The target is a DUF2642 domain-containing protein from Bacillaceae, possibly just one domain of it. The site combines a helical stretch, an acidic loop and neighboring strands.

Target sequence: MLRHELNGKEFIIRFAQRLSLEESERDEIYKKVVCLGEQLLMLEDESALIIQNEGVNIVLDVKFGELIVVTIQYLVENSNIF

Starting antibody Fv: VH: QVQLQESGPGLVKPSETLSLTCTVSGGSVSSRSYSWGWIRQPPGKGLEWIGSIDGSGTTYYNPSLKSRVTISVDTSKNQFSLKMNSMTAADTAVYYCARANVVLVVSTNPRIEYSFQYWGQGTLVTVSS VL: QSALTQPPSVSGAPGQRVAISCTGSSAYSLEGSYVHWYQQLPRTAPKLLIYGDLLRRSGVPDRFSGSQSGTSASLVITGLQPEDEADYFCQSQDPSTNTTVFGTGTKVTVL

This is the structural model for those sequences.
């Protein structure tokens, strides 16, 4: 998991356990989430974040607790959104 | 934990105006990221979205109803409301209020889509002489 | 008054798999949009099951899953249970008008 702070809010960015990814792949996805910058401040409890990235959609859910937890749930290739 | 409760008359005469109020507890109607909607369901039929108001105060309405619908917010009472003019028998339905959760889509053309996670229990409105 | 098209009914025996389709109309295409799914038990408010095509709401059993391919979305129920007998609605948002559109609804019958 990755801890990230922005404007006094603390985020936990993690992967669902069913996702079997190599460390280098996880690191690339962490970077894409962090690079959203202030768009992360738009997230609300029990919401979703979808990052459309060159034929791969990164599908995340958002849960609020003591910290804001953003969980990468799915990676979707061969998107029909394009 | 957000809870929503519809209130208003269960019986409305034809041509009159329906006024319904949704009272929100466990959250704020002035939250910038949520949308607050009204959805109705005629008995034995499907769901019809009436309209929504977002945290900026922007309203969106079903085009088929837009000419007779107004949705508003009262932040002092933590409520949002539906007013629907010129009621007819075809408007007999269960009316739900709901909070939409955000689906933030980040791409070259970023956008927000909404799903309705929290619903009131619904109130039956009958339009009858 | 656009609606997303769903089959009026589907049925299956307990333990079987059922699938519910959701397709655009001549007035509205699903392409480029995300689909959300609701269960409605008799005389109750709809309950969100799936959002963003794929995401299961907390407390929803993993036998419920969603997908989208091209202009069609699907809700799949595996291991069908008697309590799954309900009406199911898809919902999306028209990006050109920023308006909400529900599907016509599907009654699931458990045999």

Binder residues carry H: or L: for the heavy or light chain, target residues have no prefix, and numbering is sequential along each chain. All structures and outcomes here are computed, not measured.

Initially, CDR-H3 pairs its backbone with the target strand at A48, I50 and Q52. CDR-H1 meets E44, and CDR-L2 lies against V59 and D61. A script picks the changes, and each design is compared with the best so far, the reference.

## Design 1

I'd call H:V105P with L:G52V and L:L55Q a big predicted loser. No reliable pose emerges. In the reference, H:V105 rests against Q52, L:G52 grazes I50, and L:L55 covers V59 and D61. Proline may distort the paired strand, though any of these changes could be responsible.

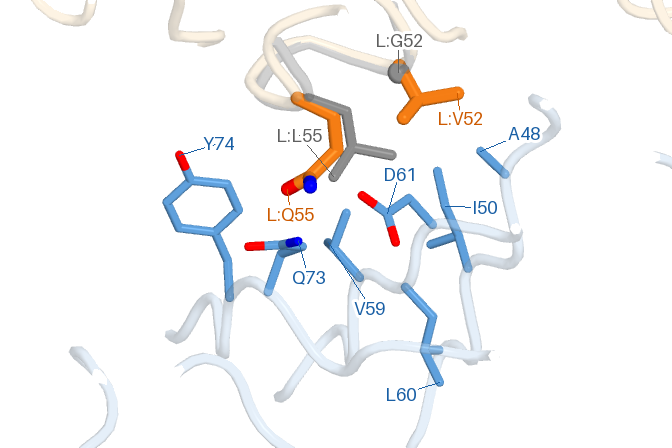
L:L55Q and L:G52V laid onto the reference pose near I50, V59 and D61, with old side chains gray, new ones orange and target residues blue. The close-ups each come from a single predicted structure, whose polar contacts are dashed; the description keeps to bonds found in a majority of the models.

## Design 2

In this binder, H:Y34E with L:G52L sharply reduces predicted binding, leaving the pose uncertain. Glutamate replaces a ring lying against E44 and might repel it, while leucine may need more room than glycine leaves beside I50.

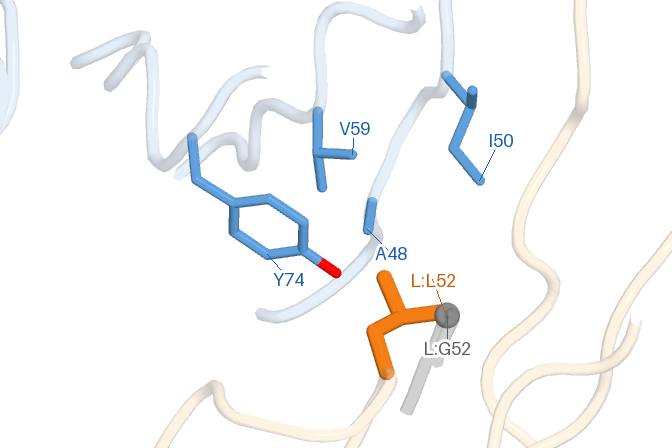
L:G52L with A48, I50, V59 and Y74.

## Design 3

So, H:S33A with L:L55A versus the reference: the variant is expected to bind far more weakly. The model cannot place it reliably. Alanine removes the hydroxyl that bonds H:S33 to E44, and most of the side chain with which L:L55 covers V59.

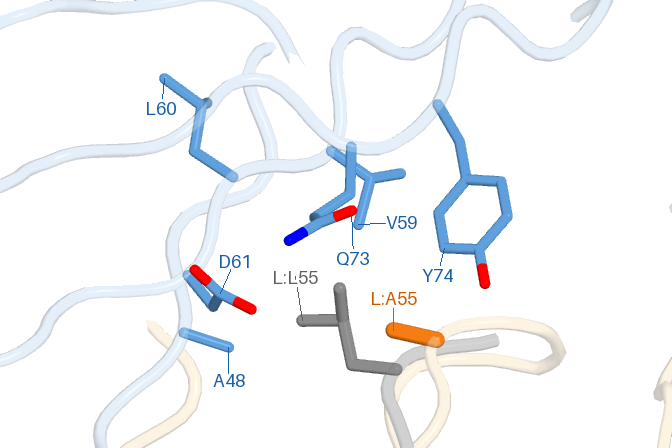
L:L55A with V59, D61, Q73 and Y74.

## Design 4

Here H:L104D, H:S107G and L:G52D greatly lower predicted binding, with no dependable pose. H:L104 lies against L49 and L:G52 near I50, so both aspartates would bring charge to greasy surfaces, a plausible cost. Glycine also removes the side chain touching Q52.

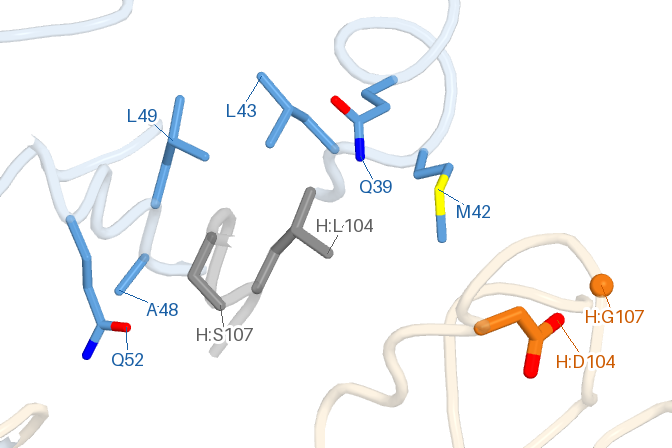
H:L104D and H:S107G laid onto the reference pose near L43, L49 and Q52.

## Design 5

I'd call H:V102P, H:L104M and H:V105I together a big predicted winner. Proline keeps the backbone bond to A48 and adds contact with S47. Flexible methionine reaches L43 while preserving the strand pairing, and isoleucine touches I50 as well as Q52.

Fuller nonpolar contact probably outweighs a lost hydrogen bond from L:Y34 to N57, though the credit can't be divided. This becomes the reference.

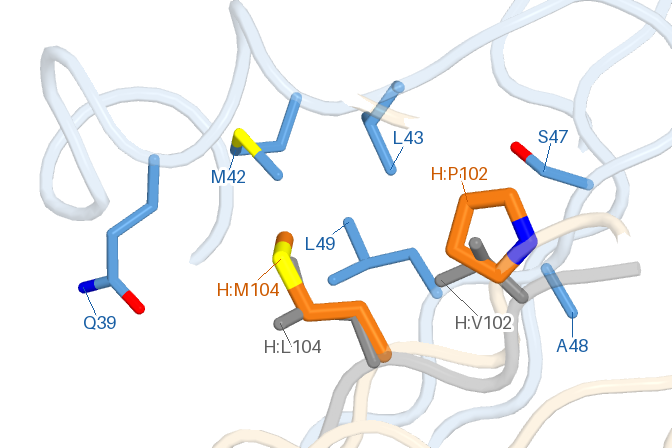
H:L104M and H:V102P with M42, L43, S47 and L49.

## Design 6

In this binder, H:P110I with L:L54F boosts predicted binding. Isoleucine settles against Q39, where proline had no steady contact. Phenylalanine's broad ring lies on V59, V70 and T71, which leucine only brushed.

Both seem to fill unused space. H:R32 and H:S33 also gain M42, and L:S58 bonds to E46, while H:S107 loosens from Q52 and L:L55 from A48. Both changes carry forward into the new reference.

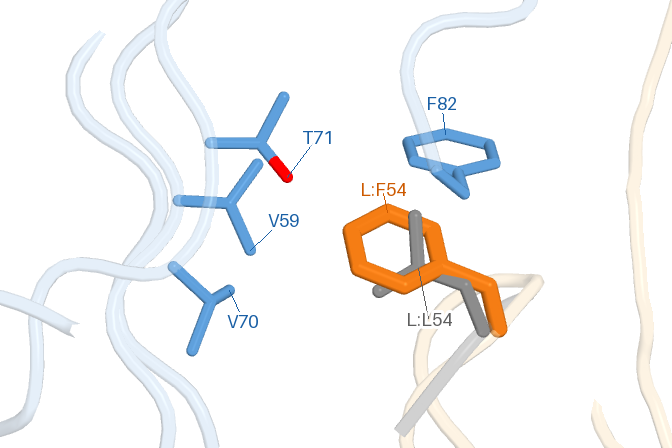
L:L54F with V59, V70 and T71.

## Design 7

So, H:I105N with L:L55F versus the reference: predicted binding is much weaker, and the pose is unresolved. Polar asparagine is probably a poor substitute against I50, and a rigid ring may not fit leucine's place by V59 and D61.

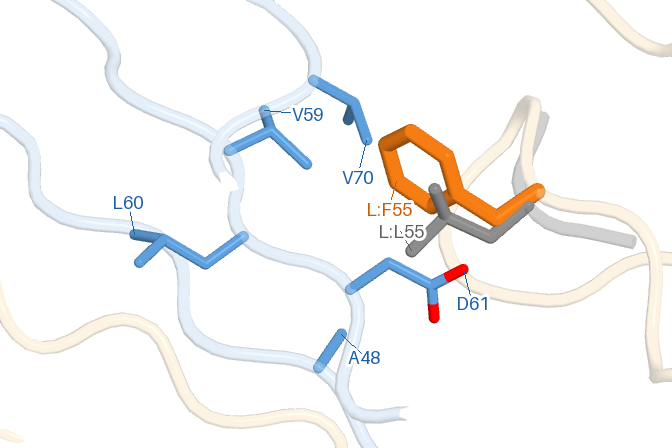
L:L55F laid onto the reference pose near V59, D61 and V70.

## Design 8

Here H:I105R with H:S107T lowers predicted binding steeply. Arginine hardly reaches I50 and Q52, where isoleucine sat snugly. Threonine improves contact with Q52, but L:Y34 loses its hydrogen bond there and L:F54 leaves V70. Losing the branched, nonpolar side chain at H:105 is the likelier problem.

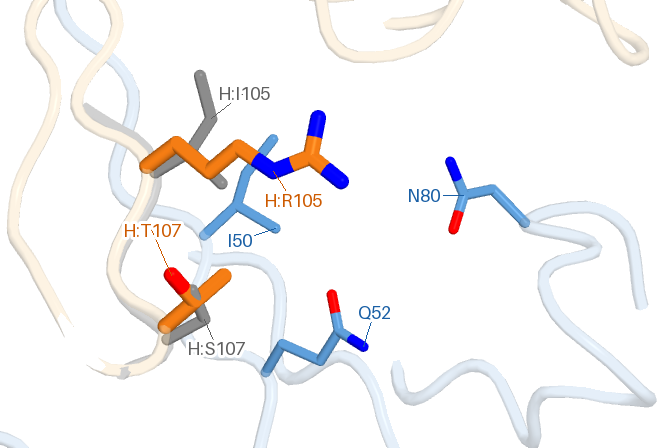
H:I105R and H:S107T with I50, Q52 and N80.

## Design 9

I'd call H:Y34D with L:S58N neutral for predicted binding. Aspartate trades the ring's contact with E44 for a close like charge. Asparagine keeps serine's bonds to E46, adds one to D45 and touches K63 and F64, while L:Y51 loses its bond to K63. Gains and losses may cancel, and the reference stays.

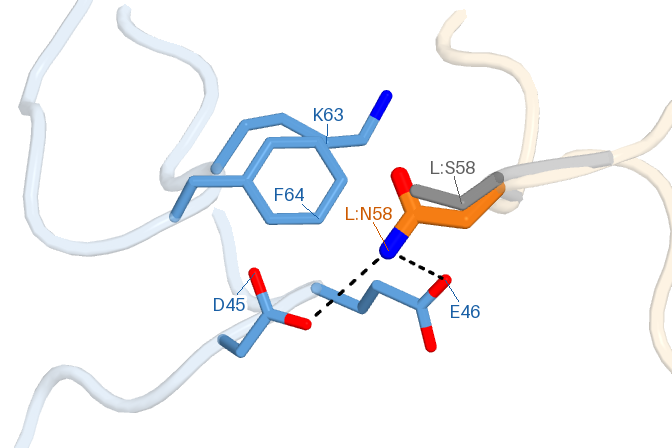
L:S58N with D45, E46, K63 and F64.

## Design 10

In this binder, H:N101R with L:Y51L reduces predicted binding. Arginine gives up bonds to the D45 and E46 backbone for a salt bridge with D61. The framework tyrosine L:Y51 lay along E46, S47 and A48 and bonded to D61 and K63, whereas leucine merely skims I50. New polar contacts, including a bridge from H:R99 to E46, apparently don't compensate.

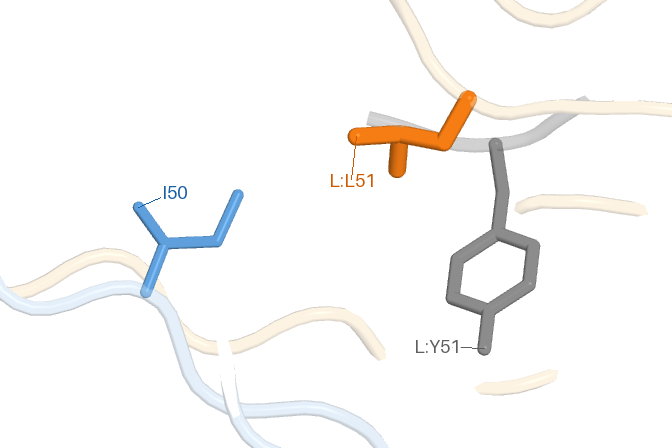
L:Y51L beside I50, with the old binder laid onto the new pose.

## Design 11

So, H:Y34R, L:Y34D and L:L55F versus the reference: the variant is modelled as binding far more weakly. The pose shifts. Arginine bonds to the D45 backbone instead of resting on E44, and aspartate loses the light-chain tyrosine's hold on I50 and Q52. Phenylalanine keeps V59 but swaps D61 for I50. CDR-H1 also releases M42, so the harm may be spread widely.

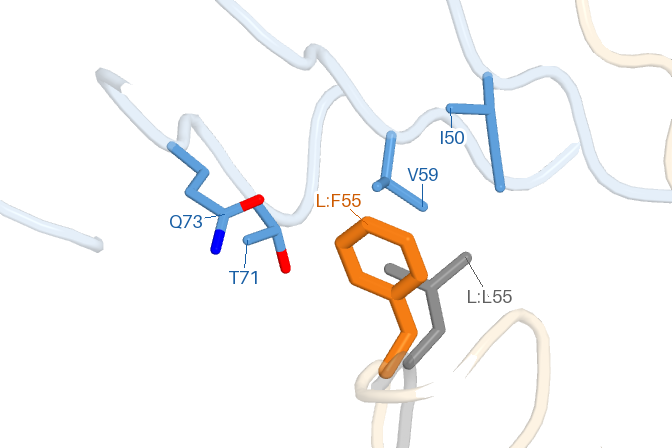
L:L55F with I50, V59, T71 and Q73, with the old binder laid onto the new pose.

## Design 12

Here H:S107A with L:Y34Q keeps predicted binding about steady. Alanine, like serine, only grazes Q52. Glutamine retains the contact with I50 but drops the hydrogen bond to Q52, suggesting that bond is dispensable. Neither change is kept.

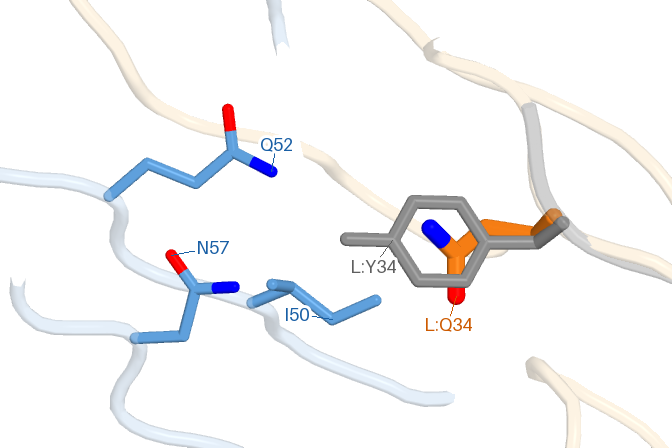
L:Y34Q with I50, Q52 and N57.

## Design 13

I'd call H:S33W, H:P102H and L:S58M together a predicted draw. Tryptophan exchanges serine's hydrogen bonds for contact with L41 and M42, while H:Y34 picks up a bond to E44. Histidine trades S47 for M42 and keeps the A48 pairing. Methionine retains the backbone bond to E46 and reaches K63 and F64. These positions seem adaptable, but the reference stands.

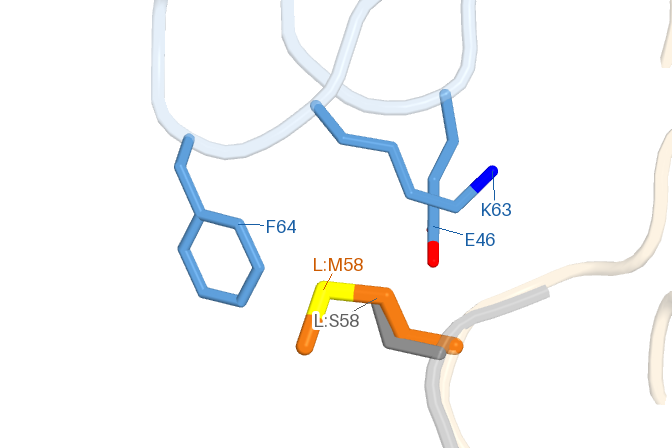
L:S58M with E46, K63 and F64.

## Design 14

In this binder, H:P102T, H:I105S and L:R57Y drastically reduce predicted binding. No trustworthy pose forms. Threonine replaces the proline against S47, serine offers I50 little nonpolar surface, and tyrosine cannot reproduce arginine's salt bridge with E46. The last two look the likelier costs.

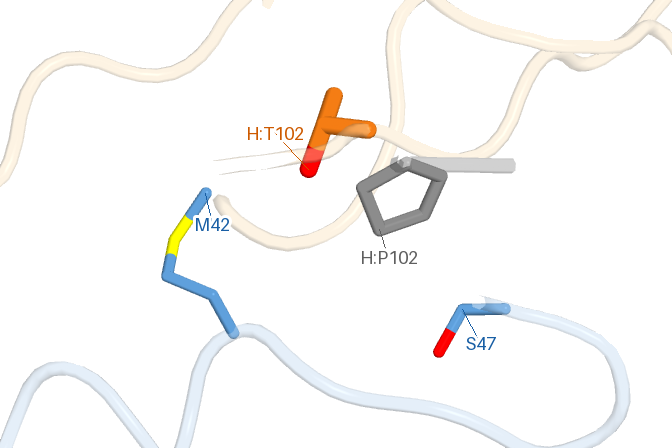
H:P102T laid onto the reference pose near M42 and S47.

## Design 15

So, H:R32F with H:M104F versus the reference: expected binding is far weaker. H:F32 loses arginine's contact with M42. H:F104 keeps the strand pairing and touches M42, L43 and L49, but misses Q39. H:N101 also loses its bond to D45. The rigid ring may fit less well than methionine, though these modest differences don't fully explain so large a drop.

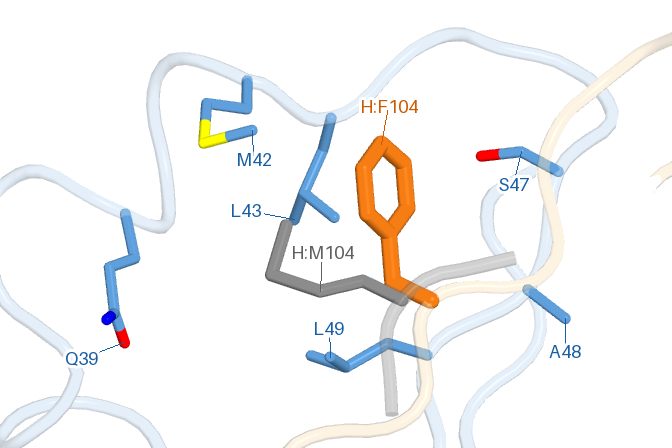
H:M104F with Q39, M42, L43 and L49.

## Design 16

Here L:Y51A with L:S58D lowers predicted binding. Alanine makes none of tyrosine's contacts, and aspartate exchanges the bonds to E46 for a salt bridge with K63. As in design 10, a new bridge apparently fails to make up for the missing tyrosine.

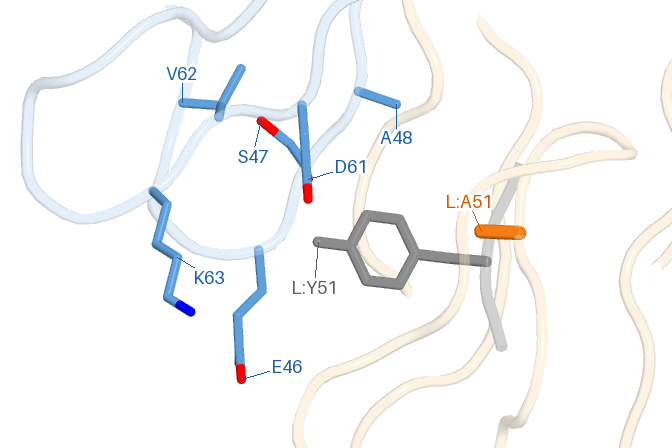
L:Y51A with E46, S47, A48, D61 and K63.

## What the target wants

Design 6 is the best overall, with a confidently modelled interface and much stronger predicted binding than the start. It carries H:V102P, H:L104M, H:V105I, H:P110I and L:L54F.

Final sequence: VH: QVQLQESGPGLVKPSETLSLTCTVSGGSVSSRSYSWGWIRQPPGKGLEWIGSIDGSGTTYYNPSLKSRVTISVDTSKNQFSLKMNSMTAADTAVYYCARANPVMIVSTNIRIEYSFQYWGQGTLVTVSS VL: QSALTQPPSVSGAPGQRVAISCTGSSAYSLEGSYVHWYQQLPRTAPKLLIYGDFLRRSGVPDRFSGSQSGTSASLVITGLQPEDEADYFCQSQDPSTNTTVFGTGTKVTVL

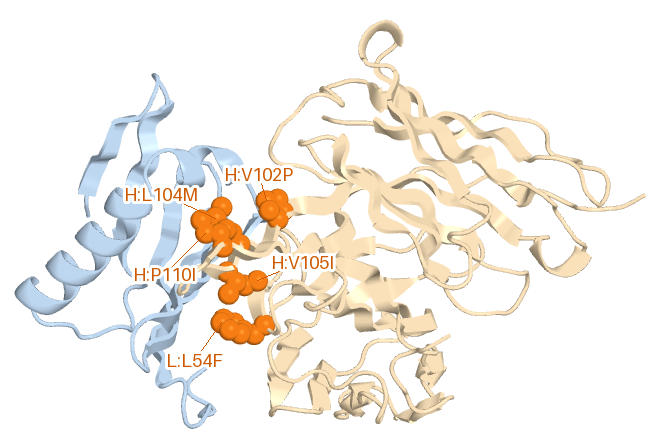
The final complex, with the target pale blue, the binder pale orange and the changed side chains as orange spheres.

The predictions favor a CDR-H3 whose backbone at H:102, H:104 and H:106 pairs with A48, I50 and Q52, surrounded by well-fitted nonpolar side chains. That means methionine at H:104 against M42, L43 and L49, isoleucine at H:105 against I50, and isoleucine at H:110 against Q39.

On the light chain, they favor phenylalanine at L:54 over V59 and V70, and leucine at L:55. Tyrosine at L:51 supplies both a ring and a hydroxyl for bonds to D61 and K63, while L:R57 complements E46. H:33, H:102, H:107 and L:58 appear to allow some variety.

Changes were always combined, so individual blame is tentative. Still, the predictions argue against polar residues or proline at H:105, aspartate or phenylalanine at H:104, a side chain at L:G52, replacing L:L55, and giving up L:Y51 in exchange for a salt bridge elsewhere.